# Changes to an antibody Fv against a bacterial glutaredoxin-like protein

The target was a bacterial glutaredoxin-like protein of the TM0996/MTH895 family.

Target sequence: MEIKVLGTGCNNCKKTKAVVADAIKELGLDVAVTEVQDIPSIMAYGVMSTPAIVIDEKVVSTGRVPAKSQVIQMIRQAS

Starting Fv, with heavy (HC) and light (LC) chains each numbered sequentially: VH: EVTLKESGPALVKPTQTLTLTCTFSGFSATDVKVGVGWIRQPPGKALEWLANIPPKVPDVYNPSLKNRLTISKDTSKNQVVLTMTNMDPVDTATYYCARVTLIEGFVWGQGTMVTVSS VL: DIQMTQSPSSLSASVGDRVTITCLASEDVDMFLAWYQQKPGKAPKLLIYAASSLQSGVPSRFSGSGSGTDYTLTISSLQPEDFATYYCQQNYDRTPTFGGGTKVEIK

Computed backbone of the complex, before any changes:
């Protein structure tokens, strides 16, 4: 499983990275989170808003900071 | 050069469904970085965003209108279609389609005036 | 949704004046802000994107500045063709929203 956070490093991007890290920890997973900050690379995922979460190359969230429970559900649905 | 043109009926009766087509050139409907949006403007009033169809993620709708709106894309025709159900006289407006990306603002078509009356 | 408050709602100015229009977002939009010019009966025209990037073909007398929640459009020397209504718009979150507009009129 590969998890990415797409974003330019804004405040909501930092919050989203933290929520994803907390969700991984609660699930007891050993998964690295990659940040993608390069605008052309972010756009290549076909998103029009950030922050975004990508799990196994699928975009699962855009344009908001999700709740930890939502991220846990996104990870479980990808498993 | 990017161009967008809206087409559809100029007059719609209350309760009918409005269907508008956006035909564009200067970018491809298959471009993974470019979306299309719809915005309306009632006469003499401010702009109101309606919907975006992004390249690879689910469509996004104005929450106050989402049960009435459907947006779709025909990549073979370079067209985007907006459908709005249960039209009412308060929906009388100029309707615009526009090109949009993550970083860039809207690049607008000419607009089409839609009047909703009995 | 992120609310965009423009001020003033209207202003009167003379040719040659410096004009400043302010846009306040209800939360940080991280430079994801555009400015549009609209003349009566015409579609809006993109002037500024990403808060300060000038769209191709737009005169250099237009500039955008600001950060966080506070953004400004400046016209350094108002020209006769600049009498129009101006809109700000955030494209930070998934639901873009517009300001209420600022009408710039001849004094």
């Amino acid at each position: 499983m590969e998890i990415k956070v797409l974003g330019t490093g804004c405040n909501n991007c930092k919050k989203t990275k933290a929520v994803v890290a907390d969700a991984i920890k609660e699930l007891g997973l050993d998964v690295a989170v990659t940040e993608v900050q390069d605008i052309p690379s972010i756009m290549a995922y076909g998103v029009m808003s950030t922050p975004a979460i990508v799990i196994d190359e699928k975009v699962v969230s855009t344009g908001r900071v999700p709740a930890k429970s939502q991220v846990i559900q996104m990870i479980r649905q990808a498993s | 050069e990017v161009t967008l043109k809206e087409s559809g009926p100029a007059l719609v009766k209350p309760t009918q469904t409005l269907t508008l087509t956006c035909t564009f050139s200067g970018f491809s409907a298959t471009d993974v970085k470019v979306g299309v949006g719809w915005i309306r403007q009632p006469p003499g009033k401010a702009l109101e965003w309606l919907a975006n169809i992004p390249p690879k993620v689910p469509d996004v709708y104005n929450p106050s209108l989402k049960n009435r709106l459907t947006i779709s894309k025909d990549t073979s025709k370079n067209q985007v279609v907006l459908t709005m159900t249960n039209m009412d006289p308060v929906d009388t407006a100029t309707y615009y389609c526009a090109r949009v990306t993550l970083i860039e603002g809207f690049v607008w078509g000419q607009g089409t005036m839609v009047t909703v009356s009995s | 949704d992120i609310q965009m408050t423009q001020s003033p709602s209207s202003l009167s100015a003379s040719v040659g004046d410096r004009v400043t229009i302010t846009c306040l977002a209800s939360e940080d939009v991280d430079m994801f802000l555009a400015w549009y010019q609209q003349k009566p009966g015409k579609a809006p025209k993109l002037l500024i994107y990403a808060a300060s990037s000038l769209q191709s073909g737009v005169p250099s007398r237009f500039s955008g500045s600001g950060s966080g929640t506070d953004y400004t459009l400046t016209i350094s020397s108002l020209q006769p063709e600049d009498f129009a209504t101006y809109y700000c718009q955030q494209n930070y979150d998934r639901t873009p929203t517009f300001g209420g507009g600022t009408k710039v009129e001849i004094k």

All structures and outcomes were computed rather than measured, with each effect judged by comparing predicted interfaces.

## Step 1: HC V57L + L102A

With these two changes, the modelled interaction became much weaker than in the starting design, which remained the parent. HC L102, in CDR-H3, had nestled against target I42, M43, M48 and S49, while HC V57, in CDR-H2, met target V59. The variant could not be placed reliably. Removing most of the leucine from a largely hydrophobic patch was the likelier cause, though neither change was tested alone.

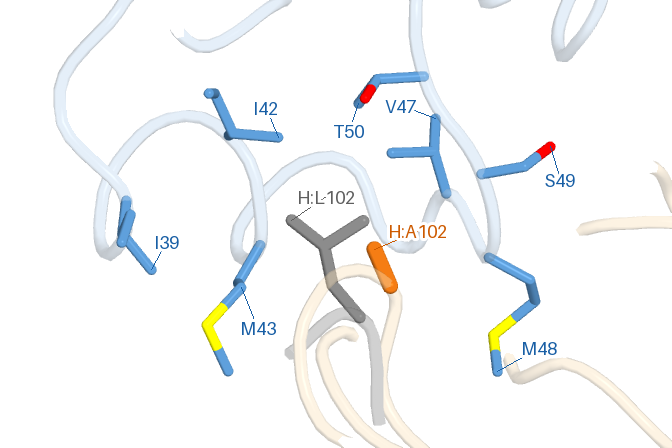
HC L102A near target I42, M43, M48 and S49, with the old side chain gray, the new one orange and target residues blue. These views use one predicted model apiece and draw its polar contacts as dashes; some don't hold up in repeat predictions, and the text doesn't count them.

## Step 2: HC K33Y + G35W + V57K and LC Y92Q

This variant was far less likely to bind, by the model, and its pose was uncertain. In the parent's CDR-H1, HC K33 lay against target M43 and HC G35 grazed target M48, where tryptophan may have lacked room. Also replaced were the valine meeting target V59 and the CDR-L3 tyrosine that contacted target C10 and hydrogen-bonded to N12.

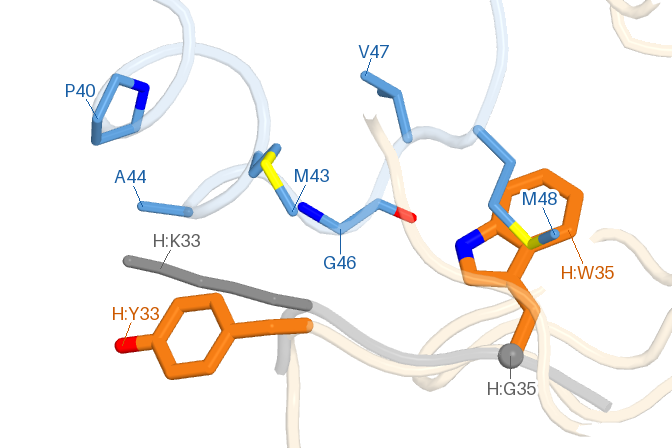
HC K33Y + G35W laid onto the parent's pose, near target M43 and M48.

## Step 3: HC G35N + P54T + V57P

Together these changes were predicted to diminish binding sharply. HC P54 had rested on target M48, HC G35 had skirted it, and HC V57 had met target V59. No dependable complex emerged. Because glycine and proline strongly influence backbone shape, the loops around target M48 may have been distorted.

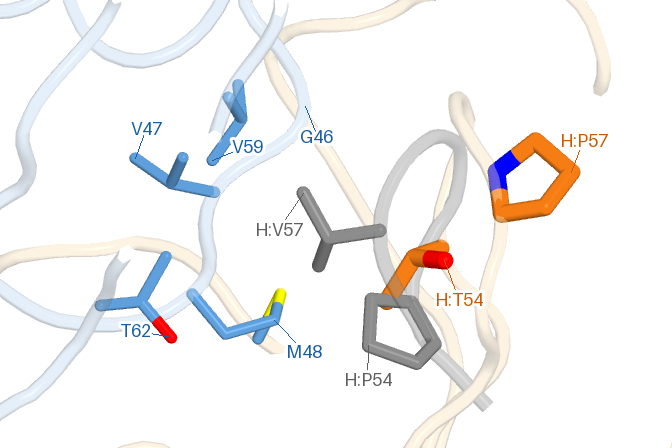
HC P54T + V57P with target M48, V59 and T62.

## Step 4: HC N52E + K56R and LC D30P

The modelled interaction weakened greatly with this trio. HC E52 gained contact with target M48, but HC V100 lost it, and HC R56 only skimmed target Y45 and G46, where lysine had packed. In CDR-L1, proline gave up the hydrogen bond from LC D30 to target T8 and most contact with C10. Those losses, or a carboxylate beside nonpolar methionine, could explain the decline.

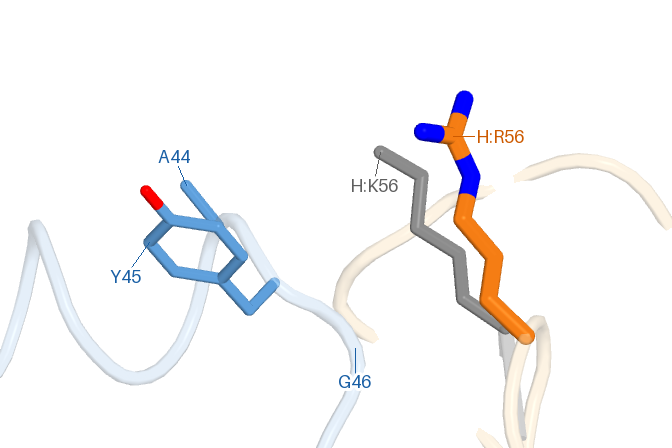
HC K56R beside target A44, Y45 and G46.

## Step 5: HC K33Q + K56R and LC Y92E

By the model, this combination was less likely to bind. HC Q33 still met target M43, and HC R56 kept the lysine's contacts while adding a hydrogen bond to the backbone of target A44. LC E92 preserved the hydrogen bond to target N12 but lost the ring's packing against C10 and N12, which may have outweighed the gains.

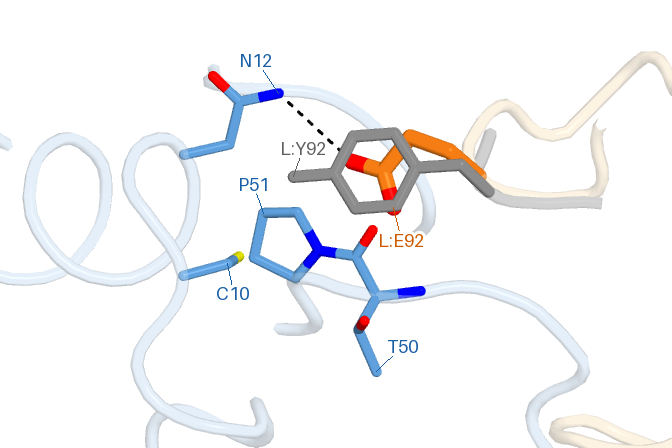
LC Y92E among target C10, N12, T50 and P51.

## Step 6: HC K33A + G35P and LC D30N

Predicted binding fell steeply, and the variant had no trustworthy pose. Alanine shortened the side chain that had reached target M43, proline constrained the backbone near target M48, and asparagine removed the charge from the partner of target T8. Any of these might have contributed.

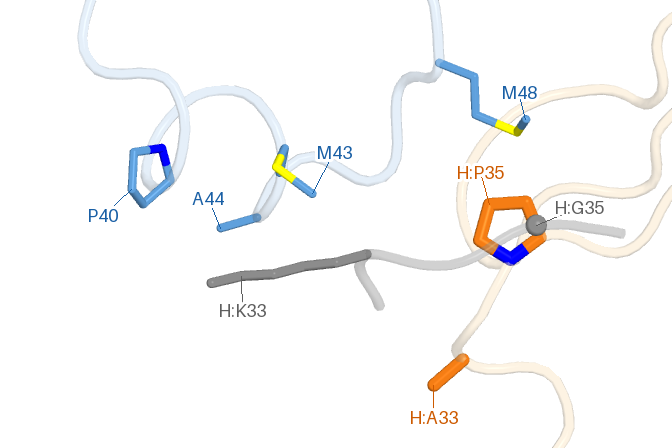
HC K33A + G35P superimposed on the parent's pose, with target M43 and M48.

## Step 7: HC P55H and LC F32S + N91V

These substitutions made the modelled interaction weaker. HC P55 had lain against target G46 and M48, LC F32 had brushed target T8 and T50, and LC N91 had grazed target M48. None of the replacements held a steady contact, and HC K56 and T101 also lost their packing. New contacts, including a backbone hydrogen bond between LC R94 and target G63, apparently did not compensate.

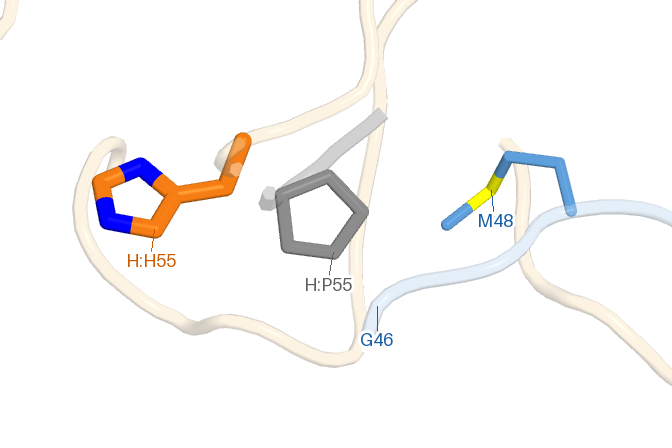
HC P55H with target G46 and M48.

## Step 8: HC K33M and LC D30L

Exchanging two charged residues for hydrophobic ones left the Fv far less likely to bind, by the model. Its placement was unresolved. Methionine could plausibly have replaced lysine against target M43, but a leucine side chain could not reproduce the hydrogen bond to target T8, making the LC change the stronger suspect.

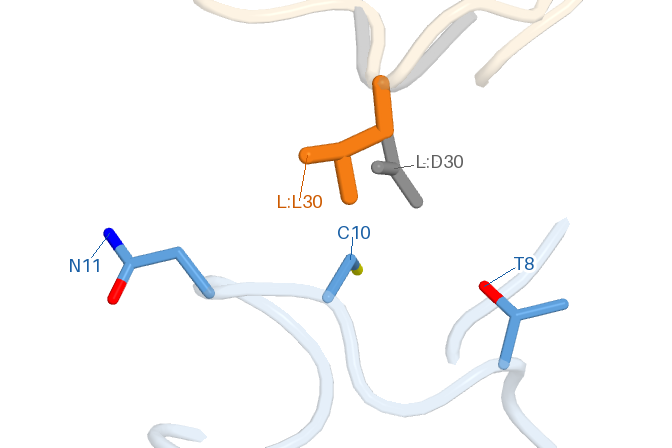
LC D30L overlaid on the parent's pose, near target T8, C10 and N11.

## Step 9: HC G35A + I53M and LC F32E

A large drop in predicted binding followed these changes. HC A35 made fuller contact with target M48, but HC M53 and LC E32 lost their predecessors' faint contacts. Elsewhere, HC V100 parted from target M48, HC T101 from target M43 and LC Y92 from target C10, suggesting that peripheral changes had shifted several loops.

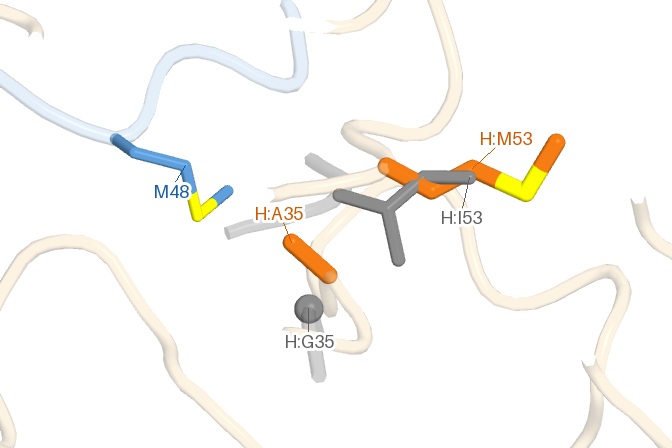
HC G35A + I53M around target M48.

## Step 10: LC M31I + R94E

With this pair the modelled interaction got stronger, and the variant became the parent. LC R94, in CDR-L3, had placed a positive charge close to target R64; glutamate formed a salt bridge there instead. LC position 31 made no steady contact before or after. Turning repulsion into attraction was therefore the likely explanation, although it was not isolated.

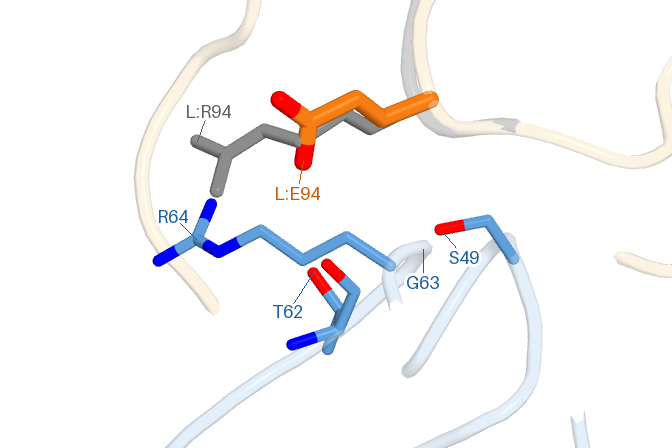
LC R94E near target T62, G63 and R64.

## Step 11: HC K56Y + V57R + L102V and LC Y92S

Relative to the new parent, this set was predicted to diminish binding greatly, and no reliable arrangement was found. Valine shortened the HC side chain serving target I42, M43, M48 and S49, while serine removed the LC ring from target C10 and N12. The bulkier residues facing target G46 and V59 may have added strain.

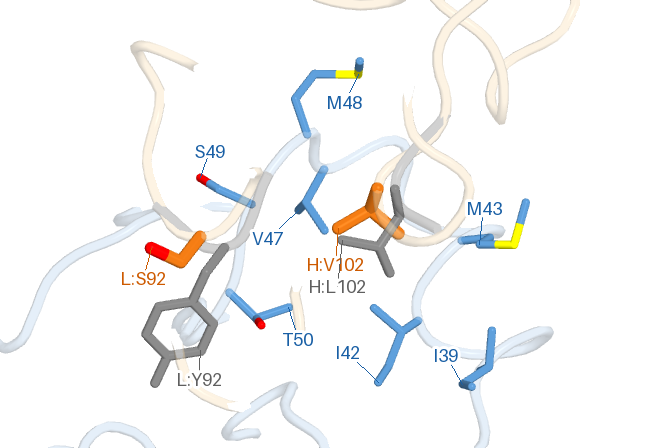
HC L102V and LC Y92S, with target I42, M43, M48 and S49 drawn.

## Step 12: HC V32L + V100M

Enlarging these two valines weakened the modelled interaction. HC L32 still brushed target M43 and G46, though no longer A44, and HC M100 met target M48 as valine had. Such similar contacts did not explain the result.

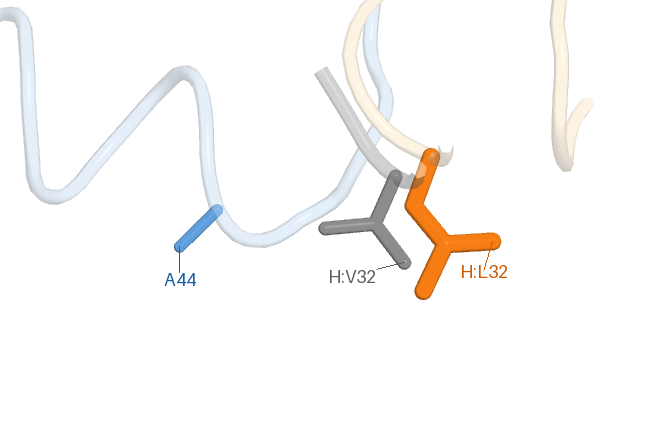
HC V32L next to target A44.

## Step 13: HC K56Y and LC F32L

The model rated this double variant much less likely to bind. HC Y56 only skimmed target G46, and LC L32 exchanged the phenylalanine's packing against target T8 for a glancing contact with T50. HC K33 also lost target A44, and HC T101 lost target M43, so the altered shapes seemed to loosen both chains' fit.

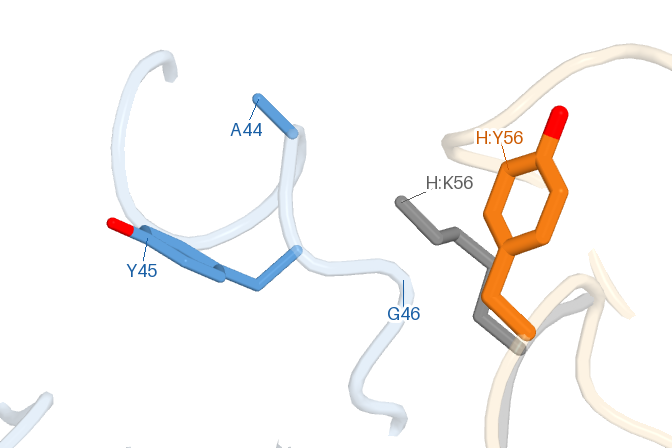
HC K56Y alongside target A44, Y45 and G46.

## Step 14: HC K56A + V100I + I103V and LC Y92F

These mostly conservative changes made the modelled interaction far weaker. HC A56 and I100 kept their respective contacts with target G46 and M48, but the shorter HC V103 no longer reached target I39. LC F92 retained target N12 while trading C10 for P51. Target T8 lost both its hydrogen bond to LC D30 and its contact with LC F32, so the damage was probably cumulative.

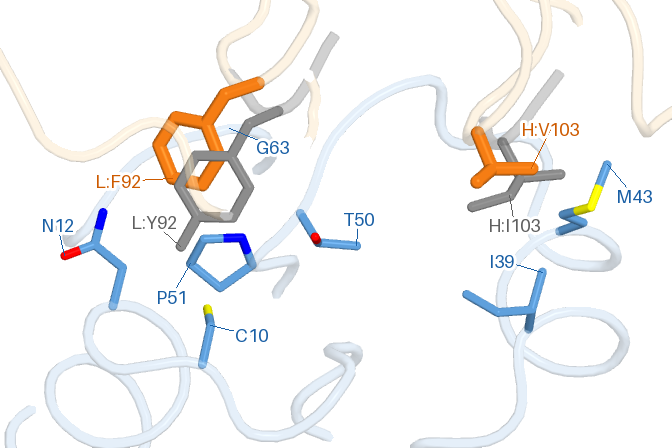
LC Y92F and HC I103V with target C10, N12, I39 and P51.

## Step 15: HC I103P and LC D30E + Y92F

Binding was predicted to diminish markedly with this combination. LC E30 hydrogen-bonded to the backbone of target N11 and N12 instead of to T8, and LC F92 lost target C10. HC P103 scarcely reached target I39, while neighbouring HC T101 and L102 lost target M43 and I42, respectively. Proline may have bent CDR-H3 away from that helix.

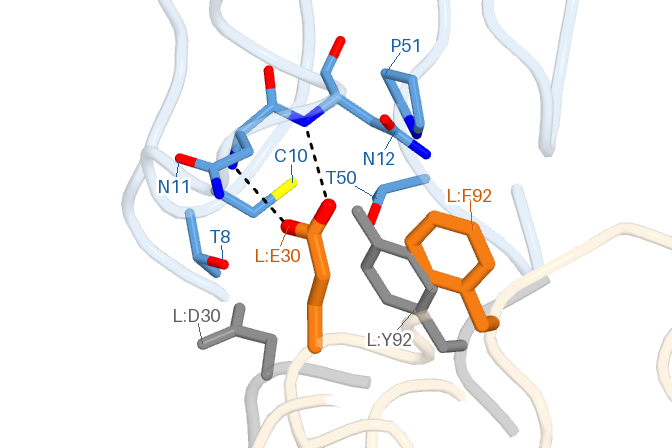
LC D30E + Y92F near target T8, C10, N11 and N12.

## Step 16: HC K33R + V34I + P54A

This trio was predicted to boost binding and was carried forward. HC R33 kept target M43 but not A44, HC A54 still met target M48, and HC I34 made no steady contact. HC V32 gained target G46 and HC L102 gained target T50, whereas HC P55 and V57 lost their packing. The loops may have settled more favorably, but no single change could be credited.

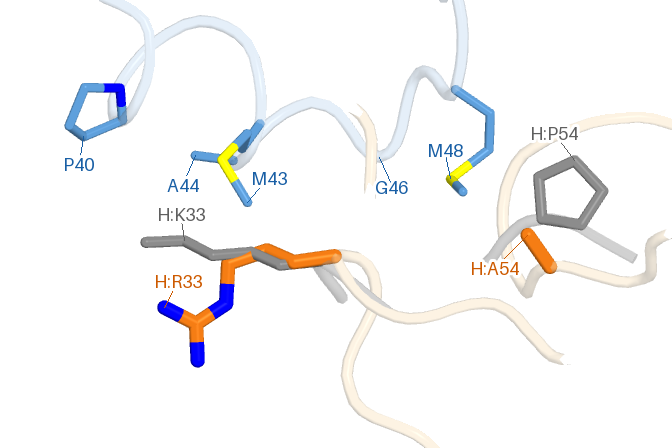
HC K33R + P54A with target M43, A44, G46 and M48.

## Step 17: HC I103L + E104A + G105I + F106D

Rewriting this stretch of CDR-H3 made the Fv more likely to bind, by the model, and produced a new parent. HC L103 met target I39 as isoleucine had, and HC positions 104 to 106 still lacked steady target contacts. HC T101 lost target M43, and HC L102 lost target T50. The contacts did not account for the gain; an effect on loop conformation was one possibility.

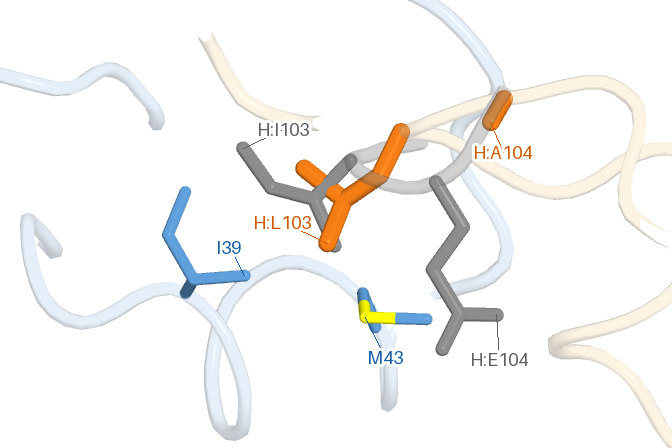
HC I103L + E104A near target I39 and M43.

## Step 18: HC L103A and LC D30I

The modelled interaction became much weaker with this pair, so the parent was retained. No credible pose was obtained. Alanine was probably too short to reach target I39, and isoleucine lacked a side-chain group able to hydrogen-bond to target T8.

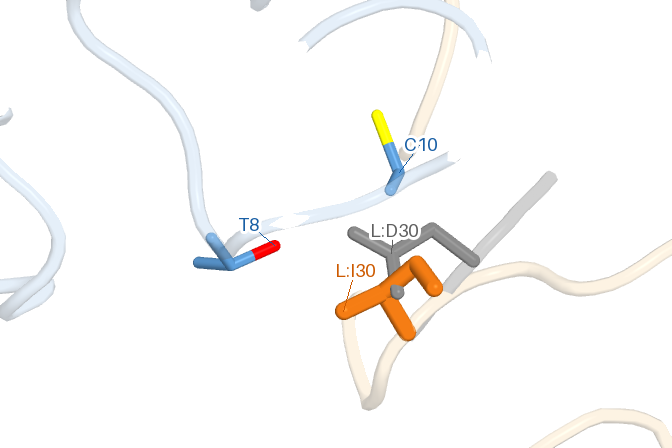
LC D30I beside target T8 and C10.

## The resulting design

The best design came from step 17 and was far more likely to bind than the start, by the model, with a confidently predicted interface. It carried HC K33R + V34I + P54A + I103L + E104A + G105I + F106D and LC M31I + R94E.

Final sequence: VH: EVTLKESGPALVKPTQTLTLTCTFSGFSATDVRIGVGWIRQPPGKALEWLANIAPKVPDVYNPSLKNRLTISKDTSKNQVVLTMTNMDPVDTATYYCARVTLLAIDVWGQGTMVTVSS VL: DIQMTQSPSSLSASVGDRVTITCLASEDVDIFLAWYQQKPGKAPKLLIYAASSLQSGVPSRFSGSGSGTDYTLTISSLQPEDFATYYCQQNYDETPTFGGGTKVEIK

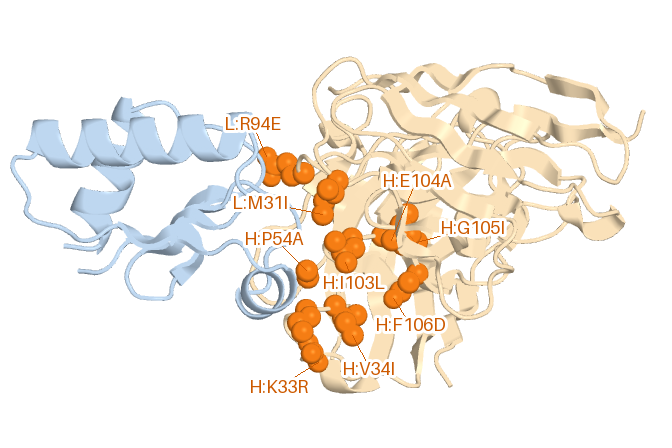
The final complex, with the target pale blue, the binder pale orange and side chains differing from the start as orange spheres.

## What the predictions favored against this target

The predictions favored nonpolar coverage of target I39, I42, M43 and M48. HC L102 supplied the central contact, with leucine or isoleucine at HC 103 reaching target I39. Around them, a long lysine or arginine at HC 33 met target M43, a compact proline or alanine at HC 54 met target M48, and HC V32 and K56 lay against target G46.

The light chain paired hydrogen bonds with packing. LC D30 bonded to target T8 and LC Y92 to target N12, both also contacting target C10, while LC I31 and F32 rested against target T8 in the final complex. Glutamate appeared preferable to arginine at LC 94, near target R64, although its salt bridge was not among the final contacts.

The changes to avoid were shortening HC 102 or 103, replacing HC G35 or K56, and replacing LC D30, F32 or Y92, even with similar residues. Every variant containing one of these had weaker predicted binding, but each also carried other changes, so the individual costs remained inferences.